How can a binder grip a patch of helices and loops where greasy side chains lie among small and polar ones? Covering nonpolar surface releases water, but a polar group buried along the way usually needs a new partner. That is the problem posed by this anti-sigma factor antagonist from Bacteroidota, shown here as what may be one domain of the protein.

Target sequence: MQIEQLPNGEKEHLRLSLRGELDALTAPKLYEEISRLVQERPGLQKITLHCRDLVYLSSAGAGILLMCMDNFAPKGITLELAEVQPEVYNILDLLGLTKLMSVSHA

Starting binder, a nanobody: QVQLVESGGGLVQSGDSLRLSCTASGRAVSDLFLGWYRQAPGKRRELVADIITDDKAKYADSVKGRFTISRDNTKDTVYLQMNSLKPEDTAVYYCNAFSYAEQTFYWGKGTQVTVSS

A model of the two together, with the target as the first chain:
């Protein structure tokens, strides 16, 4: 899985592009990278994960996203998923994450 | 703390079936995010099968239609039924669990599956 920070001019909004698969092999690195970026950006208010090229999501991957949401909410940071492919959206929906965070379709 | 123990691996011929088991201790499997992974010699570990719900699973394309993941919550065990085995399925198979409550991943030590042509 590849994680790429997308350039923008907003200090309060972090945009990351996710490419490939989010599962137990890749989820620890995603959490580590997001956590590092959160620590580097006092005043961060929103993280958008752009999932256009995210083609697989395992249950453990969904679990890491839920953990991110719960760990960042006390810091005033909202997590959202954008451009989510239909198969990944269905997994998020079956696991209840579409009711807990903003998830938009590709 | 969760511990995972895989079993059921072995040496088989192409076309054979095997069933792998992964027994969890320390936490009920109904409370875990569970999947099977594999690693062939000299290759990266890869996802094989993942339980979404009791009625829904996801599979790697290379095993779809041949492998079935399931779990028995009364035995705290997750299974991988492997049918129509091919030499390409030769690998160490690992059980994985993510515990949201502990915010931690757990891996078993693996079980070897060898498929001869």
């Amino acid at each position: 899985m590849q994680i790429e920070q997308l350039p923008n001019g907003e200090k309060e909004h972090l945009r990351l592009s996710l490419r490939g698969e989010l599962d137990a092999l890749t989820a620890p690195k995603l959490y580590e990278e997001i956590s590092r970026l959160v620590q580097e950006r006092p005043g961060l208010q929103k993280i958008t994960l752009h999932c256009r090229d995210l083609v697989y999501l395992s249950s453990a991957g969904a679990g890491i996203l839920l953990m991110c949401m719960d760990n960042f909410a006390p810091k005033g940071i909202t997590l959202e998923l954008a451009e989510v492919q239909p198969e990944v959206y269905n997994i998020l929906d079956l696991l209840g994450l579409t009711k807990l965070m903003s998830v938009s379709h590709a | 703390q969760v511990q995972l123990v895989e079993s059921g691996g072995g040496l088989v011929q192409s076309g054979d079936s095997l069933r792998l088991s992964c027994t969890a201790s320390g936490r009920a499997v109904s409370d875990l995010f569970l999947g099977w992974y594999r690693q062939a010699p000299g290759k990266r570990r890869e996802l094989v099968a993942d339980i979404i719900t009791d009625d829904k699973a996801k599979y790697a394309d290379s095993v779809k239609g041949r492998f079935t993941i399931s779990r028995d919550n009364t035995k705290d065990t997750v299974y991988l039924q492997m049918n129509s085995l091919k030499p390409e399925d030769t690998a160490v198979y690992y059980c994985n669990a993510f515990s949201y409550a502990e915010q931690t991943f757990y891996w078993g030590k693996g079980t070897q599956v060898t498929v001869s042509s």

All structures here are modelled, so read every effect on binding as a prediction, not a measurement. Numbering runs sequentially along each chain, not by an antibody scheme. Each trial makes one swap in the binder and compares it with the reference, the best design so far.

## Trial 1: K56Y

Problem: Is the K56Y variant, altered in CDR2, predicted to bind worse than the starting design?

Solution: No, better. Lysine and tyrosine both lie against target L94, and binder I52 now also touches target S59. A ring may cover leucine better than a flexible charged chain, though the contacts change too little to establish this. K56Y enters the reference.

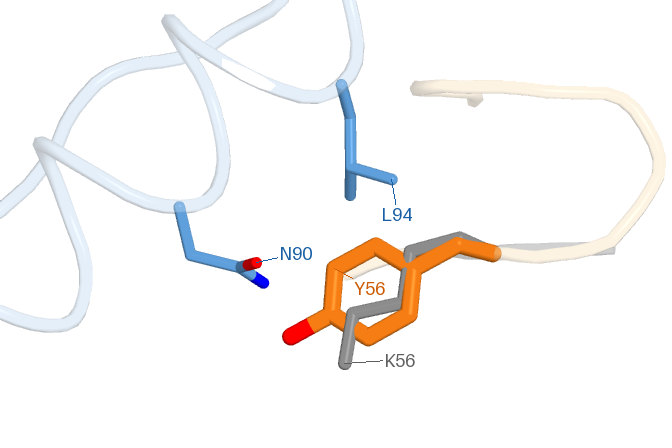
K56Y near target N90 and L94, with the old side chain gray, the new one orange and target residues blue. These views use one predicted model apiece and draw its polar contacts as dashes; the text goes by what most predictions agree on, which may be fewer bonds.

## Trial 2: D50A

Problem: Describe the change in predicted affinity from D50A in CDR2.

Solution: It falls steeply, and no reliable binding pose emerges. The aspartate sits against target S58 and S59, hydrogen-bonding to the backbone and side chain of S59. Alanine cannot make these bonds, which probably anchor the binder. D50 stays.

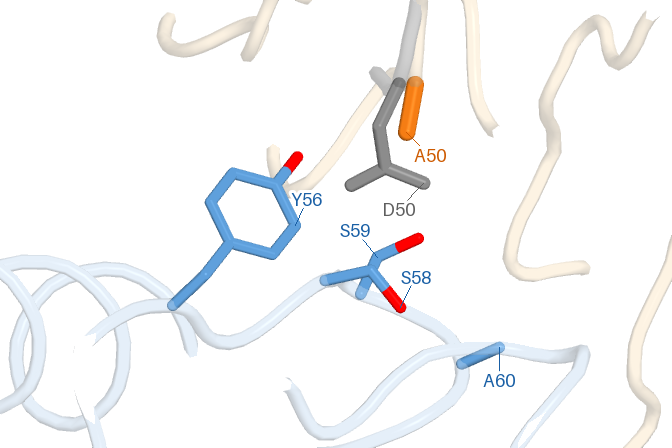
D50A, laid onto the earlier pose, near target Y56, S58, S59 and A60.

## Trial 3: Y100R

Problem: Should we worry that Y100R in CDR3 might wreck binding?

Solution: Yes, binding is predicted to worsen greatly, with no convincing pose. The tyrosine rests on target L66 and M67 and hydrogen-bonds to target D70. Arginine could in principle pair with D70, but its charge likely suits the greasy neighbours poorly. The swap is dropped.

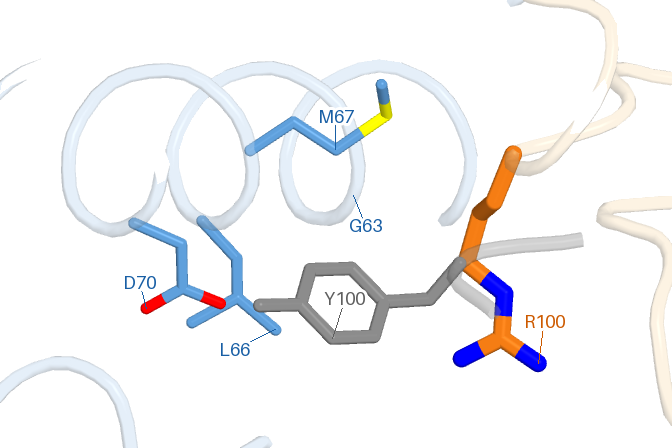
Y100R beside target G63, L66, M67 and D70.

## Trial 4: F33Q

Problem: How should F33Q, in CDR1, rank against the reference in predicted binding?

Solution: Level with it. Phenylalanine covers target S59, A60 and G63, while glutamine touches only S59. The ring's extra coverage appears to add little. F33 is retained.

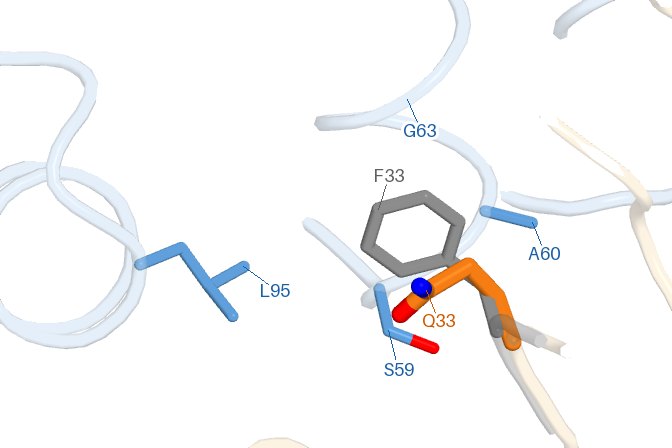
F33Q beside target S59, A60, G63 and L95.

## Trial 5: F33V

Problem: Is F33V expected to bind worse than the reference?

Solution: No, they are comparable. Valine also keeps only the contact with target S59, and binder F98 loses touch with target A60. A small nonpolar side chain seems to serve as well as a polar one here. The reference is unchanged.

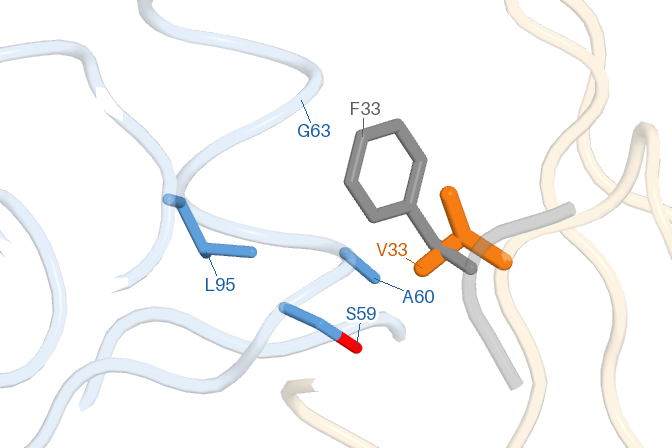
F33V with target S59, A60, G63 and L95.

## Trial 6: F105S

Problem: What does F105S in CDR3 do to predicted affinity?

Solution: It holds steady. The ring spans target A24, A27, P28, A60 and I64, whereas serine only grazes A24, which binder N96 now touches as well. The contacts do not explain why losing so much nonpolar coverage costs so little. F105 stays.

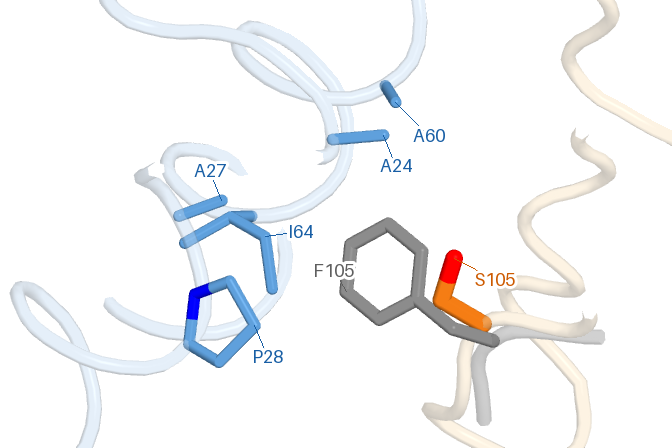
F105S near target A24, A27, P28, A60 and I64.

## Trial 7: F33E

Problem: Is there reason to fear that F33E will spoil binding?

Solution: No, the prediction leaves binding about where it was. Glutamate keeps the contact with target S59 and gives up A60 and G63. Even a negative charge is tolerated, perhaps because it can stay in water. The swap is not adopted.

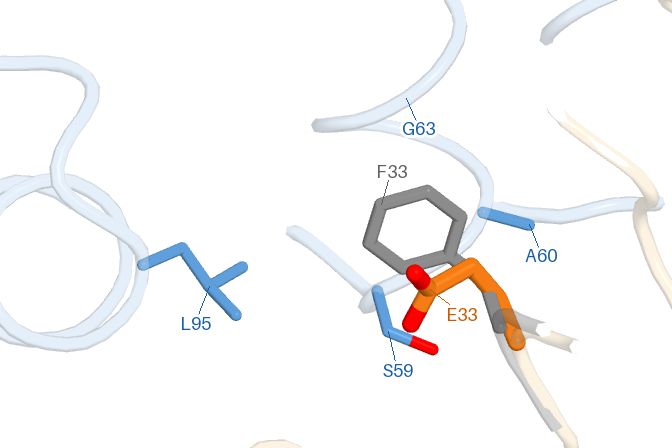
F33E alongside target S59, A60, G63 and L95.

## Trial 8: I52P

Problem: Where should I52P, in CDR2, rank in predicted binding?

Solution: Below the reference. Isoleucine reaches target S59, I91, L94 and L95, but proline keeps only S59 and L95. Binder I51 also loses its backbone hydrogen bond to S59.

Binder F33, Y56 and N96 pick up contacts with target L95, I91 and A24 respectively, without making up the loss. Proline probably both underfills the greasy patch and constrains the backbone. I52 stays.

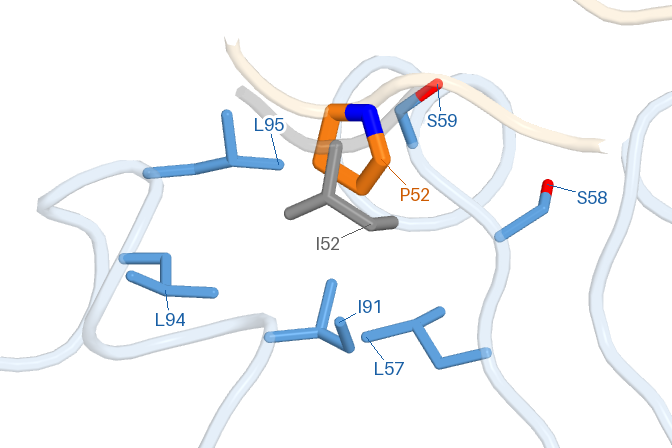
I52P among target L57, S58, S59, I91, L94 and L95.

## Trial 9: L34M

Problem: Is L34M, in CDR1, a weaker predicted binder than the reference?

Solution: No, the two are similar. Leucine and methionine each only brush target S59, so exchanging these nonpolar chains presumably changes little at the interface. L34 is kept.

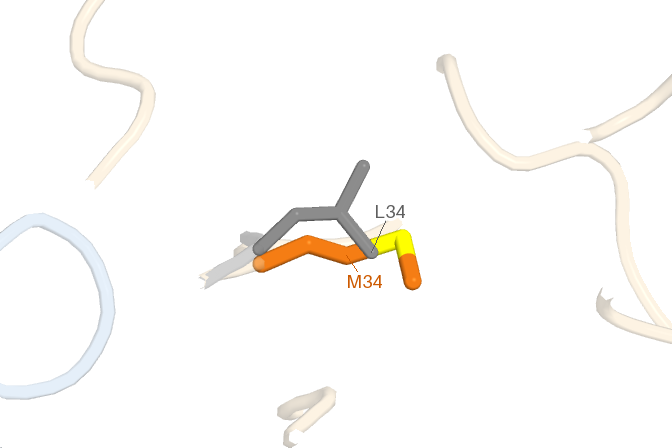
L34M, with no target residue close enough to draw.

## Trial 10: K58Q

Problem: How does predicted affinity respond to K58Q in CDR2?

Solution: It rises. Lysine lies against target Y56 and I91 and forms a salt bridge with target E87. Glutamine keeps the packing and replaces the bridge with hydrogen bonds to target Y56 and the backbone of target L57. The binder's own Y56 also gains contact with I91.

A neutral side chain may be easier to bury here, while an exposed salt bridge is often worth little. K58Q joins K56Y in the reference.

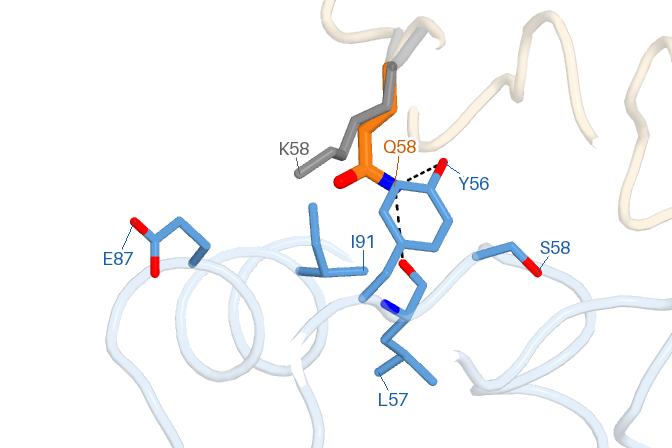
K58Q near target Y56, L57, S58, E87 and I91.

## Trial 11: A28S

Problem: Might A28S in CDR1 ruin binding?

Solution: No, it is predicted to make little difference. Neither residue makes lasting contact with the target, so the added hydroxyl has no evident partner there. A28 stays.

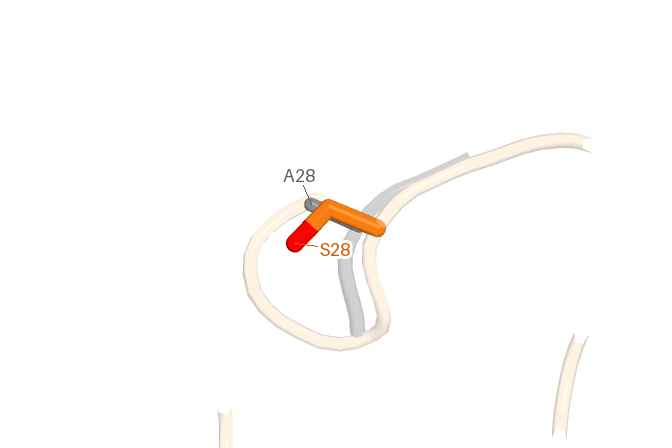
A28S, with no target residue near enough to show.

## Trial 12: Y56K

Problem: How should Y56K, which restores the binder's original lysine, rank in predicted binding?

Solution: Level with the reference. The tyrosine now hydrogen-bonds to target N90 and lies against target I91 and L94, while lysine only skims L94. The contacts do not explain the tie. Tyrosine's earlier advantage may depend on its surroundings, which now include binder Q58. Binder Y56 remains.

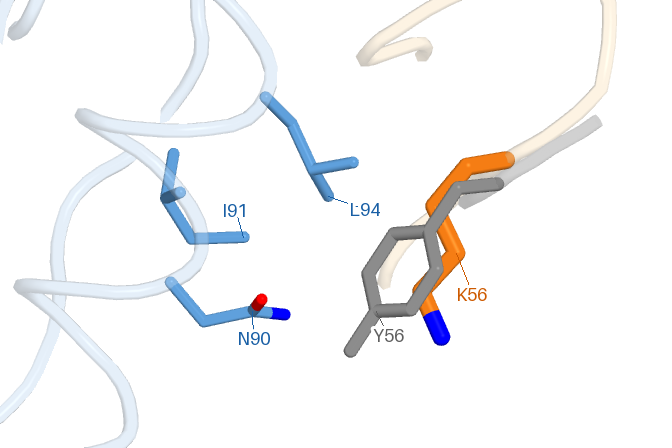
Y56K beside target N90, I91 and L94.

## Trial 13: F98V

Problem: Is F98V, in CDR3, predicted to bind worse than the reference?

Solution: Yes, far worse, and no dependable pose is found. The ring lies on target A60, G63 and I64, where small residues let it approach the helix closely. Valine is nonpolar too, but probably too short to fill this space. F98 stays.

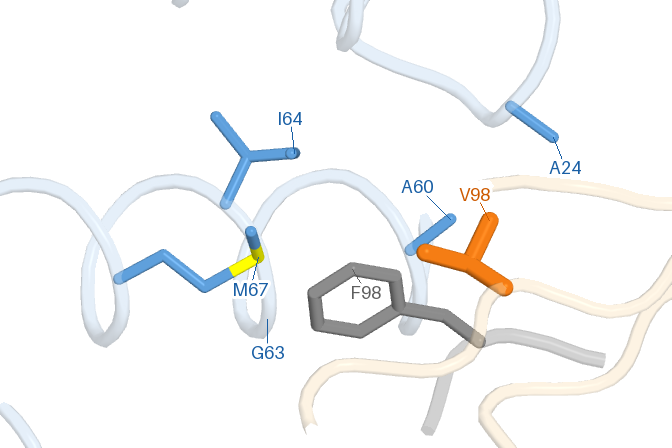
F98V near target A24, A60, G63, I64 and M67.

## Trial 14: Q58V

Problem: Describe the effect of Q58V on predicted affinity.

Solution: It stays about the same. Valine still touches target Y56 and I91 but lacks glutamine's hydrogen bonds, and binder Y56 loses contact with I91. This suggests that glutamine's gain over lysine owes more to neutral packing than to those bonds. Q58 is retained.

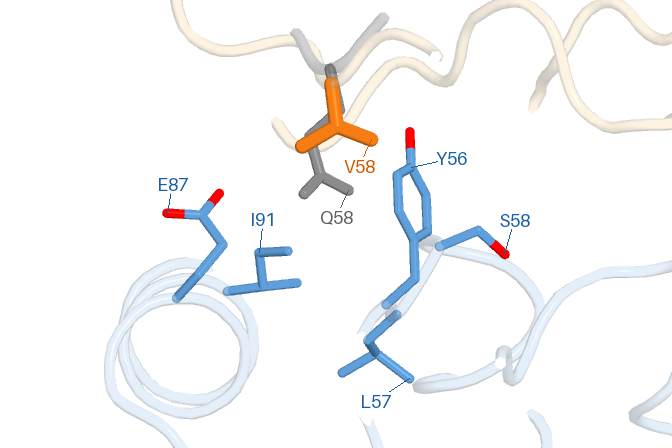
Q58V with target Y56, L57, S58, E87 and I91.

## Trial 15: I51V

Problem: Should I51V in CDR2 make us nervous about binding?

Solution: No, modelled binding is much the same. Both residues hydrogen-bond to target S59 through their backbone, which likely explains why a shorter side chain is tolerated. Binder Y56 loses contact with target I91 at no clear cost. I51 stays.

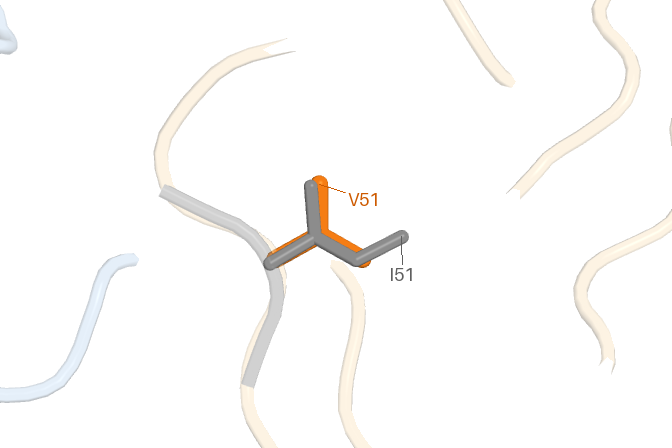
I51V, with no target residue within drawing range.

## Trial 16: F33R

Problem: Where does F33R stand in predicted binding?

Solution: Far below the reference. Instead of covering target S59 and G63, arginine reaches target L66 and D70, forming a salt bridge with D70. Binder Q58 loses its hydrogen bond to target Y56 and its contact with target I91, and binder Q103 loses its hydrogen bond to target N71.

Since glutamine, valine and glutamate are tolerated, the missing ring is an unlikely cause. The long, positive side chain seems to pull the interface out of register. F33 stays.

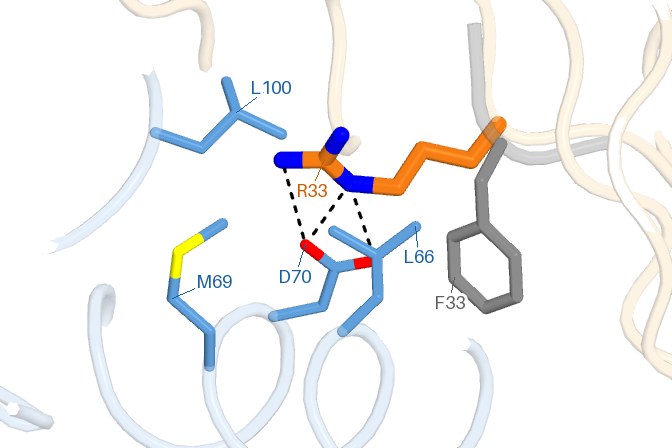
F33R, with the old binder laid onto the new pose, near target L66, M69, D70 and L100.

## Trial 17: Y100L

Problem: Is Y100L expected to bind worse than the reference?

Solution: No, better. Leucine keeps the contacts with target L66 and M67 and gives up the hydrogen bond to target D70, while binder F98 gains contact with M67. Taken with the arginine result, this suggests that nonpolar fit matters more here than pairing with D70. Y100L is carried forward.

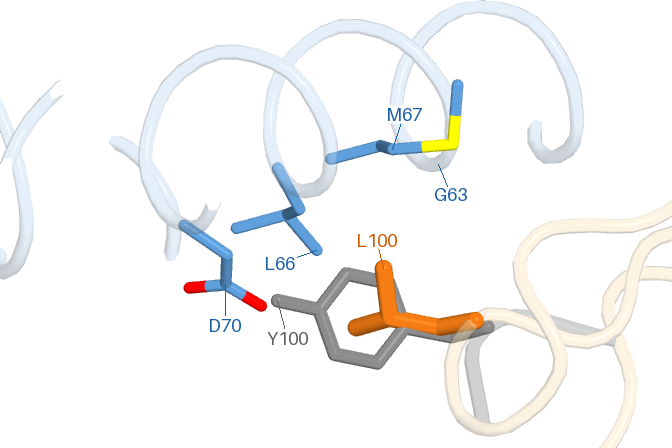
Y100L beside target G63, L66, M67 and D70.

## Trial 18: D50L

Problem: What happens to predicted affinity with D50L?

Solution: It drops sharply, leaving no trustworthy pose. Leucine is close to aspartate in size but cannot hydrogen-bond to target S59. Alanine fares just as badly, so the position likely needs polar chemistry more than bulk. D50 stays.

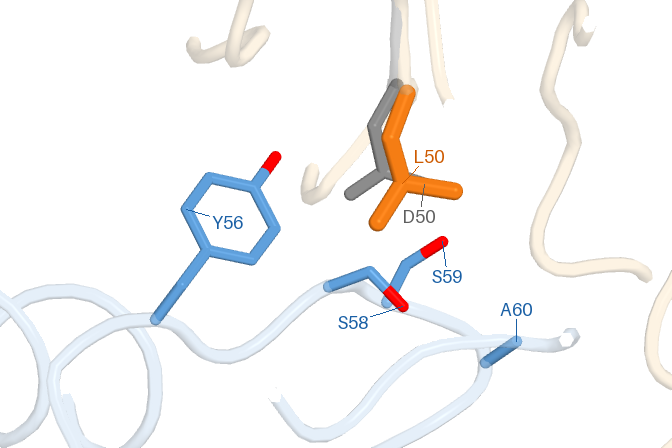
D50L, laid onto the earlier pose, with target Y56, S58, S59 and A60.

## What this target wants

The best design carries K56Y, K58Q and Y100L. It is predicted to bind far better than the start, with a confidently modelled interface.

Final sequence: QVQLVESGGGLVQSGDSLRLSCTASGRAVSDLFLGWYRQAPGKRRELVADIITDDYAQYADSVKGRFTISRDNTKDTVYLQMNSLKPEDTAVYYCNAFSLAEQTFYWGKGTQVTVSS

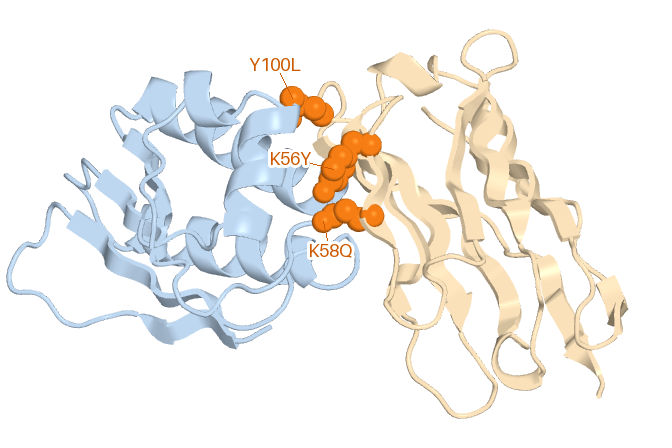
The final complex, target pale blue and binder pale orange, with side chains that differ from the start as orange spheres.

The predictions favor a polar anchor with nonpolar packing around it. Binder D50 supplies the anchor at target S59, supported by the backbone of binder I51. Binder position 98 wants a large ring over target A60, G63 and I64, position 52 a greasy chain for target I91, L94 and L95, and position 100 a leucine against target L66 and M67.

At binder position 58 they favor a neutral side chain, glutamine or valine. Tyrosine at 56 helps at first but later ties with lysine. Binder positions 28, 34, 51 and 105 tolerate the swaps tried, as does 33 apart from arginine. Framework residues Y37, R45 and W107 cover the target's A24–L25 stretch, but their importance is untested.

The predictions argue against nonpolar replacements for binder D50, shrinking F98, proline at 52, and arginine at 33 or 100, however inviting a salt bridge to target D70 may look.